# Mutating a minibinder against a YdcF family protein

The target is a YdcF family protein from a Gammaproteobacteria bacterium.

Target sequence: MAEFDAIVVLGAKLASDGSSTPALRRRARHGAALLNAGIAPVLILSGGQPVAGVSEAEAMFQIALGQSADPERILLESASRTTWENARLTAALLRKHGWRRVLLVSDAWHLPRAQIAFRAAGVDVQPSAPRAFEISTISHLRNVGRESLALPWYLMRVLTTRPPR

Starting binder sequence: SLSPPEKAIKIVLEFFRRNPKEIKELHEKVENTDDGSVEFTADDIAFIYIAAALGLILYEARKKL

This is the structural model for those sequences.
Amino acid sequence: MAEFDAIVVLGAKLASDGSSTPALRRRARHGAALLNAGIAPVLILSGGQPVAGVSEAEAMFQIALGQSADPERILLESASRTTWENARLTAALLRKHGWRRVLLVSDAWHLPRAQIAFRAAGVDVQPSAPRAFEISTISHLRNVGRESLALPWYLMRVLTTRPPR
Amino acid sequence: SLSPPEKAIKIVLEFFRRNPKEIKELHEKVENTDDGSVEFTADDIAFIYIAAALGLILYEARKKL
């Protein structure tokens, strides 16, 4: 029996010509490897911000196929524009299928904010991050710094959000 | 007359209402942290922490209603 019901991979910015970026490839390959290892029966690729007619989810799908992931086990969430929307739209998909044990894939510096968004959407997630050895120390510190400022903003958003009636 | 938690809620909501452009700009920056061109100014940082503190006050005040 698999430890998780689903693996959810959060997309990353596409290049201006719609081609994949190192972050997108890193995240998609990690999710595909987890699927292929049997960690969960399904892989959900979440990200919609299209560039040159290609959504992040669609770009990750091609990367996962290149990693020999079974396309029948892959679902796309391609309408989200933000991490908040990733969580809301993916939570709806997870609820529809009764999938409750979720492994959330993104880069390590992004996962704290992403976990806040998913838990606010009612999804209990466990984090999983790919290795990012190719990222320089300065780039890593800049990523951590930006996310550390984004985190209080997301917490404010959670604290001020009213439930639907 | 308004109770203390009702007064706190009114003050906090009025602060957010008065700053719609700054709120929109910060939402966009927060959602684009992966963009290497996104930089938070000292004013952005100050506003983020003020807004986070007010969000906590709102949350605590709503619990008392």

All structures here are computed, and so is every verdict on whether a mutation strengthens, weakens or maintains binding; nothing is measured.

## Binder helices 2 and 3

The first candidate combines V30N and G55N, and is predicted to bind much worse than the starting design, our initial parent sequence. Binder V30 nestles against target A150, W153 and Y154, while G55 only grazes target M156, L159 and T160. The mutant has no reliable docked model. A polar amide may suit neither of these largely nonpolar spots, but their effects cannot be separated.

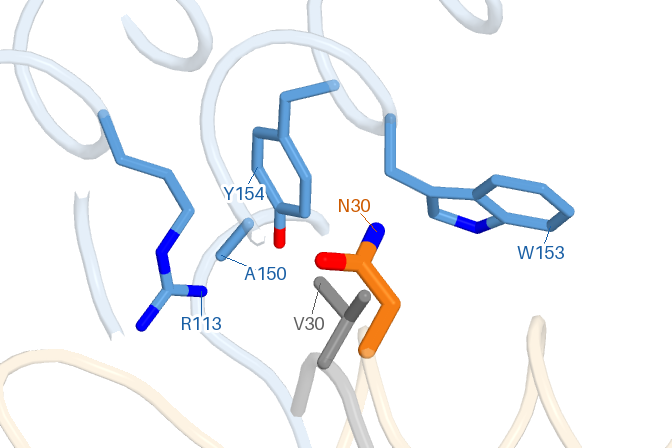
V30N overlaid on the parent's pose, with the old side chain gray, the new one orange, and target R113, A150, W153 and Y154 blue. These views use one predicted model apiece and draw its polar contacts as dashes; the text goes by what most predictions agree on, which may be fewer bonds.

With I48L and R62K, predicted affinity falls sharply. In the parent, I48 rests against target P152 and W153, and R62 hydrogen-bonds to the backbone of target T160. Both swaps look conservative, yet the complex can no longer be modelled with confidence. Leucine branches differently and lysine lacks arginine's guanidinium group, so either could be responsible.

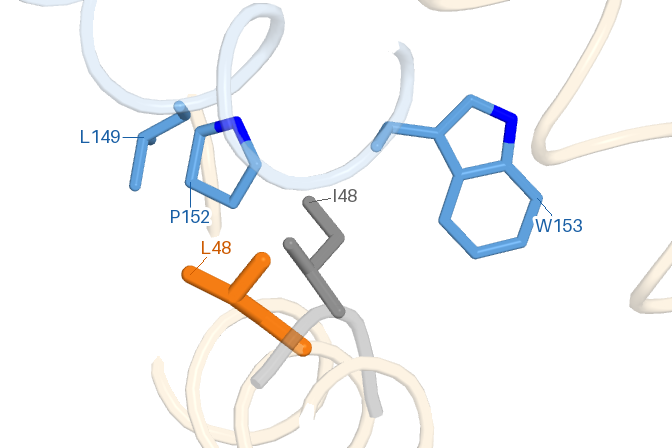
I48L overlaid on the parent's pose, near target L149, P152 and W153.

R62G on its own is predicted to be very harmful. Glycine has no side chain to reach the backbone of target T160, and no convincing pose emerges. I infer that the arginine anchors this end of helix 3, though glycine may also loosen the helix itself.

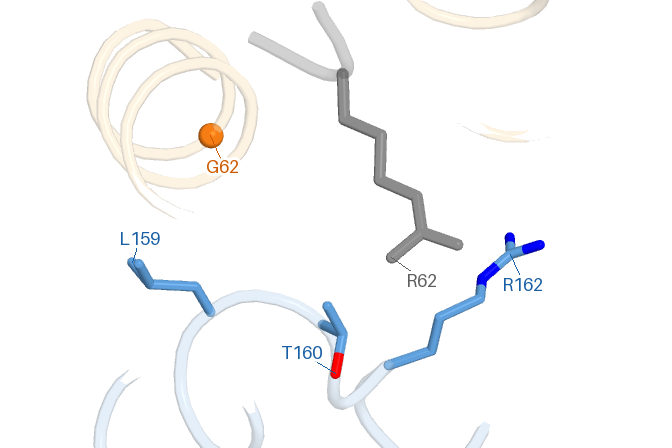
R62G overlaid on the parent's pose, near target L159, T160 and R162.

Predicted affinity rises greatly with H27N. The histidine hydrogen-bonds to target W153 and leans on both W153 and R157. Asparagine preserves the bond and the packing with W153 but no longer presses on R157, and binder A51 now meets target M156. Perhaps the smaller side chain lets the helices settle more comfortably. H27N joins the parent sequence.

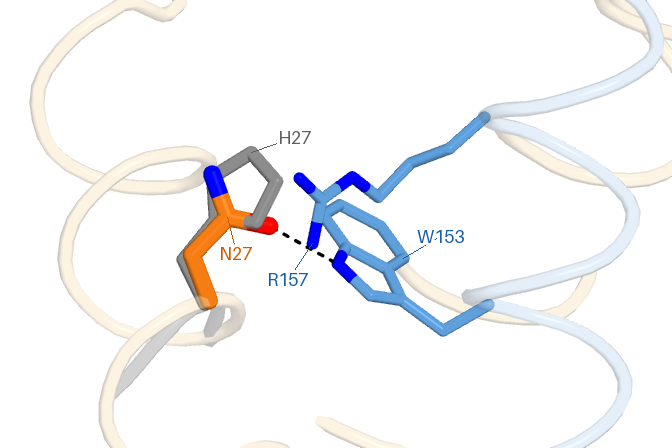
H27N beside target W153 and R157.

The next candidate, I23V with V30E, is predicted to bind far worse. Binder I23 touches target W153, and V30, still in its nonpolar patch, now also contacts target R113. The mutant's placement is uncertain. Valine shortens one contact with the tryptophan and glutamate puts a charge among aromatic rings; either might be costly.

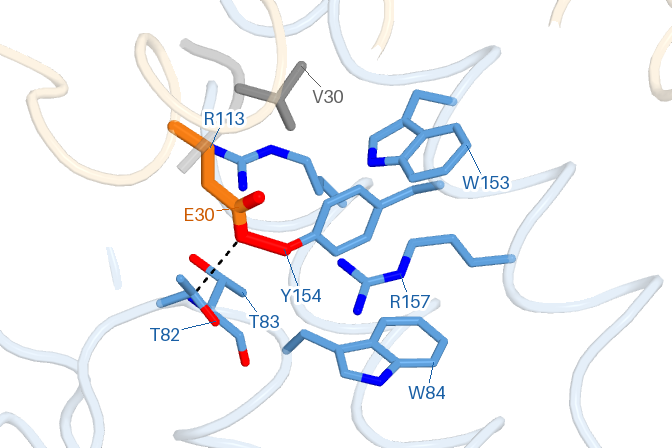
V30E among target residues including R113, W153, Y154 and R157.

## The binder loop and its surroundings

N27E together with T33W is predicted to be strongly harmful. Binder N27 bonds to target W153, while T33 hydrogen-bonds to target R113 and E147 and, through its backbone, to R146. No dependable pose remains. The bulky tryptophan may not fit, or glutamate may be a poor substitute for the small neutral amide.

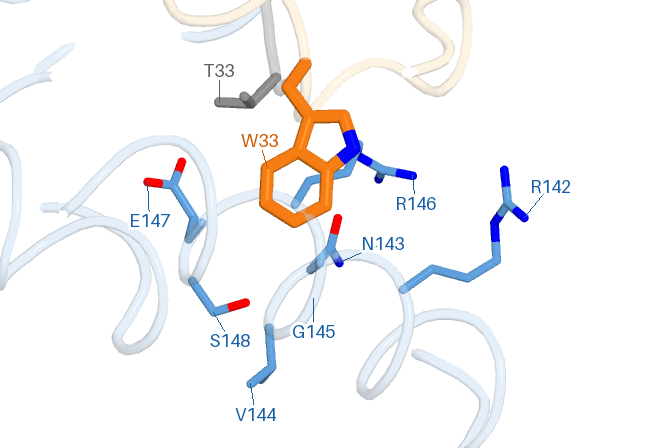
T33W overlaid on the parent's pose, by the target stretch from R142 to S148.

For V38D, predicted affinity drops steeply. Binder V38 only brushes target R146, so its contacts hardly explain why the docking becomes unreliable. Possibly the valine supports the loop's own shape in a way aspartate cannot.

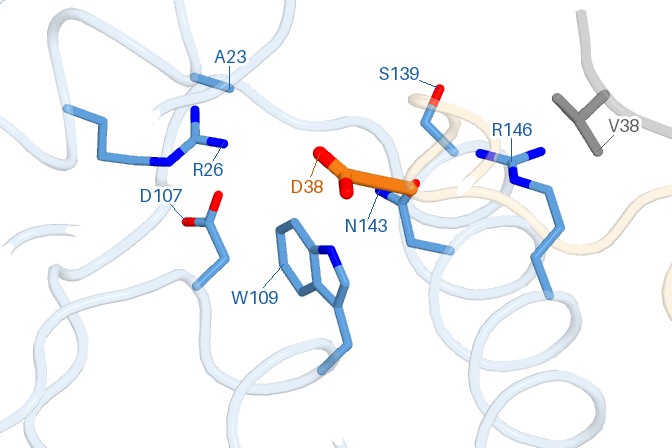
V38D overlaid on the parent's pose, with target residues including W109, N143 and R146.

A candidate carrying K7E and T33S is predicted to bind worse. Binder position 7 makes no persistent target contact either way, and serine reproduces threonine's bonds to target R113, R146 and E147. The loop even adds hydrogen bonds, from D34 to target W109 and from the D35 backbone to R146. The contacts leave this loss unexplained.

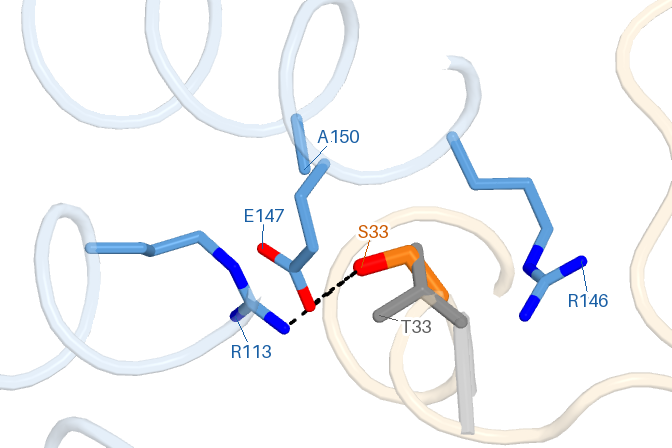
T33S with target R113, R146, E147 and A150.

D35S is predicted to be harmless, though no improvement, so the parent sequence stays. Serine still touches target K13 but gives up the aspartate's salt bridge to it. That ion pair apparently contributes little, as is common where water competes for the charges.

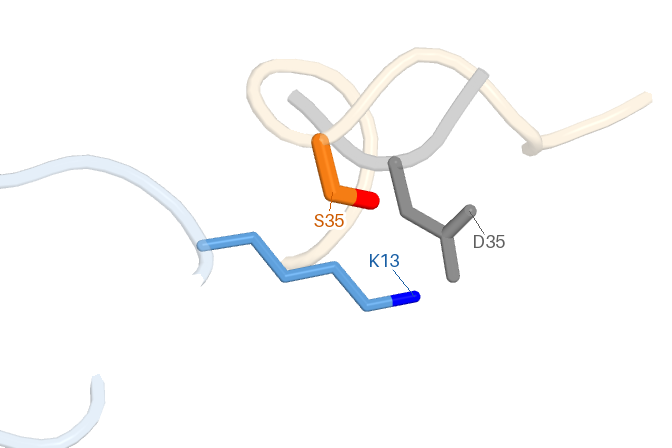
D35S next to target K13.

Pairing T33I with L56I is predicted to be helpful. I33 trades threonine's hydrogen bonds for nonpolar contact with target R146 and A150, and I56 sits against target L159, which the leucine only skimmed. Elsewhere, binder N27 gains a hydrogen bond to target R157, and binder Y49 bonds to the backbone of target S148 and meets P152. Binder V30 loses target R113, and E31 loses its bond to the target T83 backbone. Better packing plausibly outweighs the lost bonds, although neither mutation can claim the credit alone. Both enter the parent sequence.

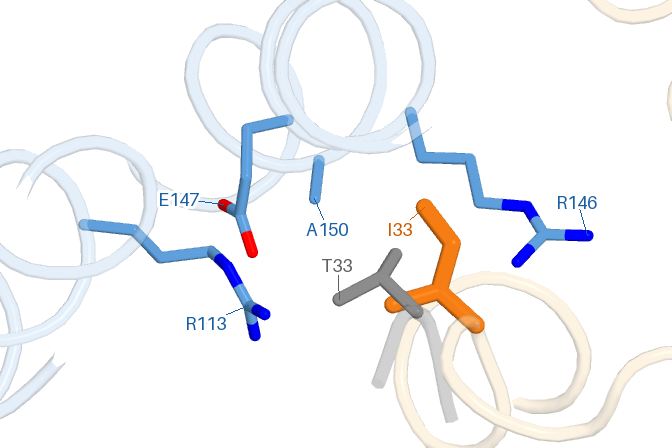
T33I amid target R113, R146, E147 and A150.

## The binder's helices, from outer face to contact face

E22R leaves predicted affinity about the same and is not kept. Neither side chain engages the target consistently, which probably explains why the charge reversal is tolerated. A new contact between binder I48 and target L149 brings no evident benefit.

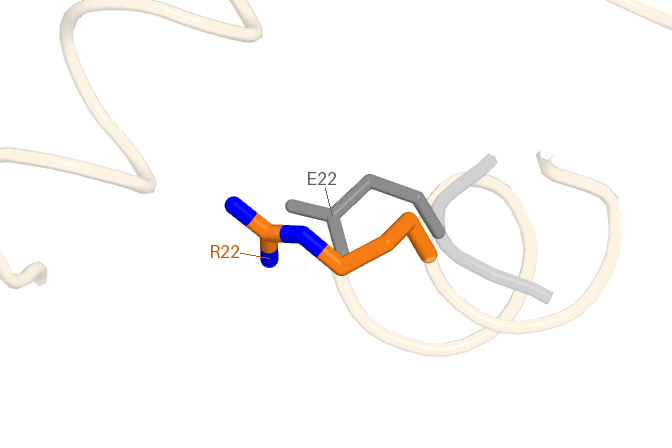
E22R, with no target residue close enough to draw.

The combination of L13E and G55A is predicted to be neutral, and the parent is unchanged. Binder position 13 has no lasting target contact before or after. G55 lies at the fringe of target L159 and T160, whereas alanine's methyl reaches target M156. There seems to be room for a small side chain, without a clear reward.

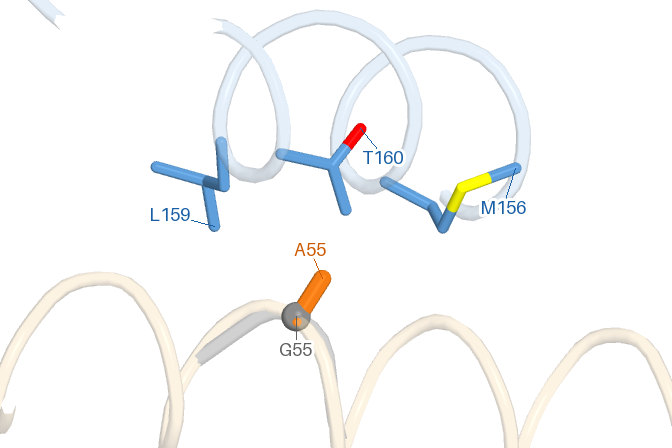
G55A near target M156, L159 and T160.

With F16L and E31F, the binder is predicted to bind much worse. F16 covers target M156 and T160. E31 lies against target T82 and Y154, hydrogen-bonds to Y154 and forms a salt bridge with R157. The mutant cannot be placed confidently. Phenylalanine can make neither of those polar interactions, but the smaller leucine at 16 may share the blame.

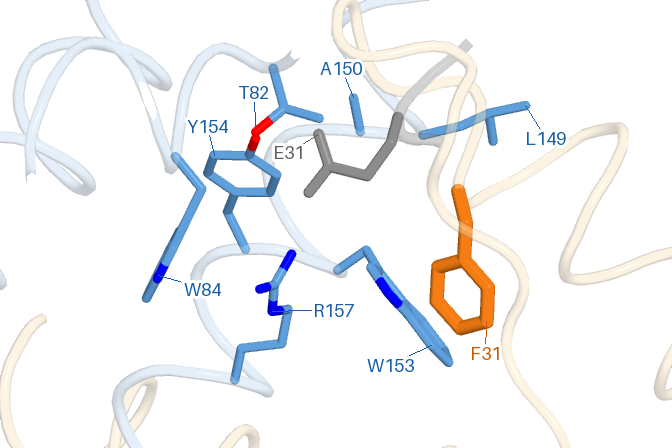
E31F overlaid on the parent's pose, near target T82, W84, Y154 and R157.

Predicted affinity falls heavily with L26H. Leucine is among the binder side chains surrounding target W153, and with histidine there is no trustworthy pose. A rigid, polar ring is probably a poor replacement for aliphatic packing against this indole.

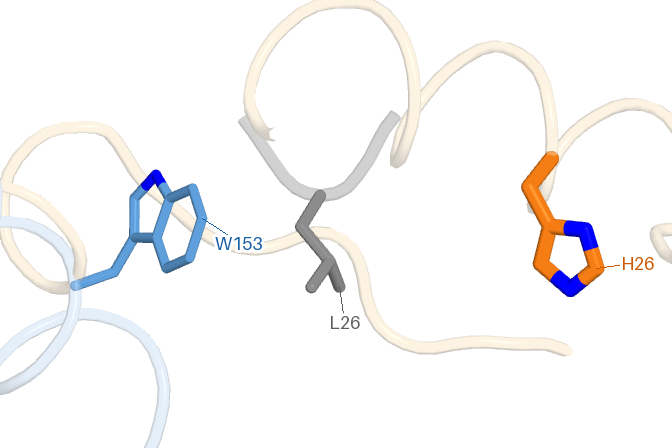
L26H overlaid on the parent's pose, beside target W153.

L58I plus R62E is predicted to be very harmful. In the parent, L58 contacts target T160, while R62 bonds to its backbone and lies against target R162. Neither new residue keeps a stable hold, and binder F16 loses T160 too, though Y49 picks up target L149. One might expect glutamate to pair with R162, but it does not. Nor can it donate a hydrogen bond as arginine does, which fits the earlier losses at 62, although L58I may contribute.

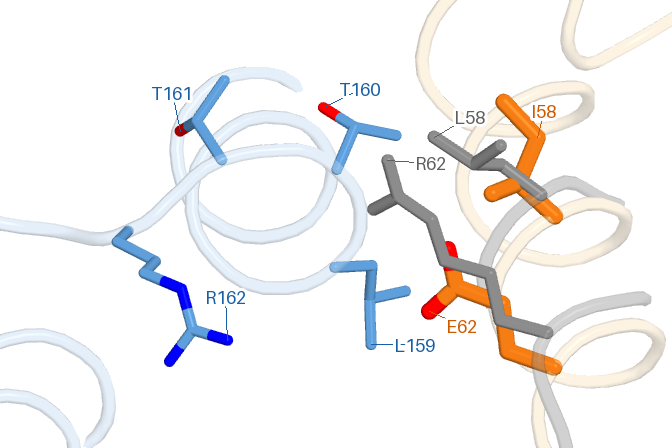
R62E and L58I opposite target L159, T160, T161 and R162.

I56P is predicted to bind far worse. The isoleucine rests on target L159, and with proline the binding mode is uncertain. Proline lacks a backbone NH, so it likely distorts helix 3 as well as giving up that contact.

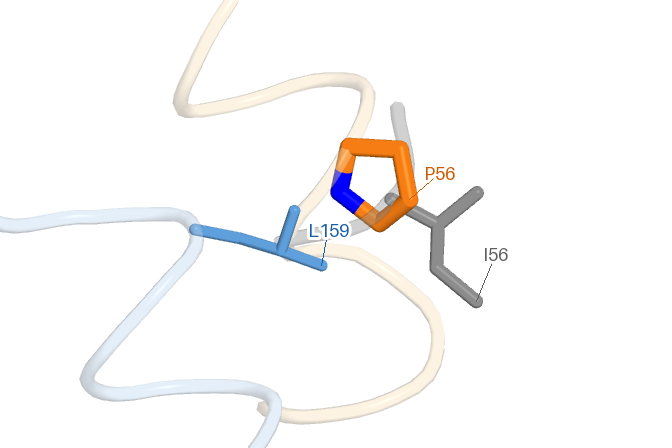
I56P near target L159.

V30W brings a large fall in predicted affinity. Tryptophan keeps valine's contacts with target A150, W153 and Y154 and extends to R146 and L149, and binder A51 meets target M156. However, binder E31 loses its packing with target Y154, Y49 its bond to target S148, and I56 its contact with target L159. The big ring seems to push its neighbours out of place. Together with the asparagine and glutamate candidates, this suggests a site for something compact and nonpolar.

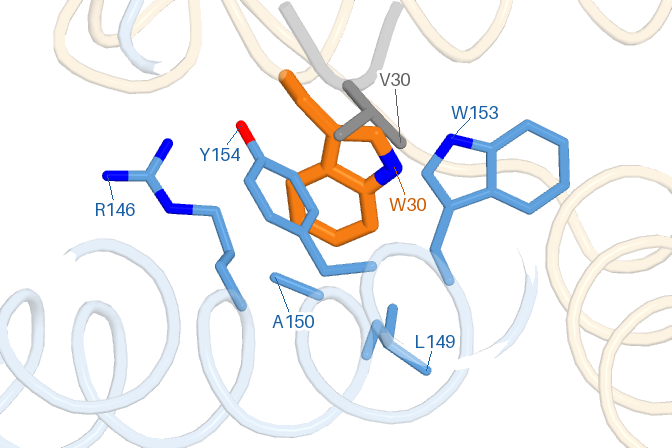
V30W against target R146, L149, A150, W153 and Y154.

## What this target wants from a binder

The best design carries H27N, T33I and L56I, and is predicted to bind far better than the start, with a confidently modelled interface.

Final binder sequence: SLSPPEKAIKIVLEFFRRNPKEIKELNEKVENIDDGSVEFTADDIAFIYIAAALGIILYEARKKL

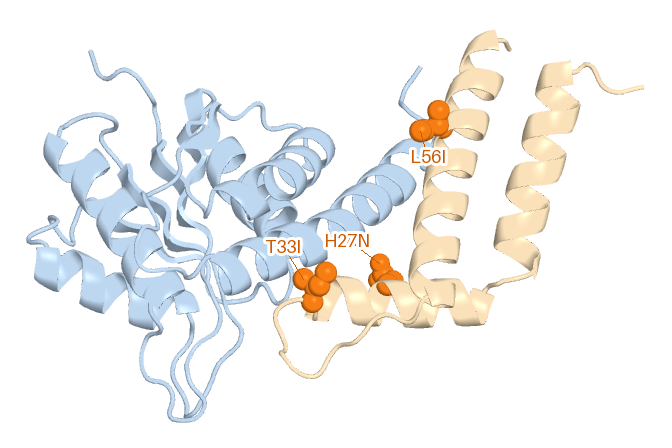
The whole final complex, with the target pale blue, the binder pale orange and the mutated side chains as orange spheres.

The predictions favor a close-fitting, mostly nonpolar surface along the target helix from R146 to T160. Target W153 is the centre, surrounded by binder I23, L26, V30, F47 and I48. Position 26 appears to want an aliphatic side chain, and position 30 a compact one. Binder F40 and I45 cover target L149, while F16, I56, L58 and Y59 cover target M156, L159 and T160. Isoleucines at 33 and 56 are favored as a pair.

Among polar residues, the models prefer a small amide at binder 27, bonding to target W153 and R157, and arginine at 62 for the target T160 backbone, despite the like charge of nearby R162. Binder E31, which pairs with target Y154 and R157, looks worth keeping, though it is never mutated alone. Binder positions 13, 22 and 35 appear tolerant, and 55 accepts alanine.

The predictions argue against bulk at binder 30, polar replacements around target W153's nonpolar contacts, aspartate at binder 38, proline within helix 3 and removing the arginine at 62. Additional contacts do not reliably raise predicted affinity, particularly when they displace existing ones.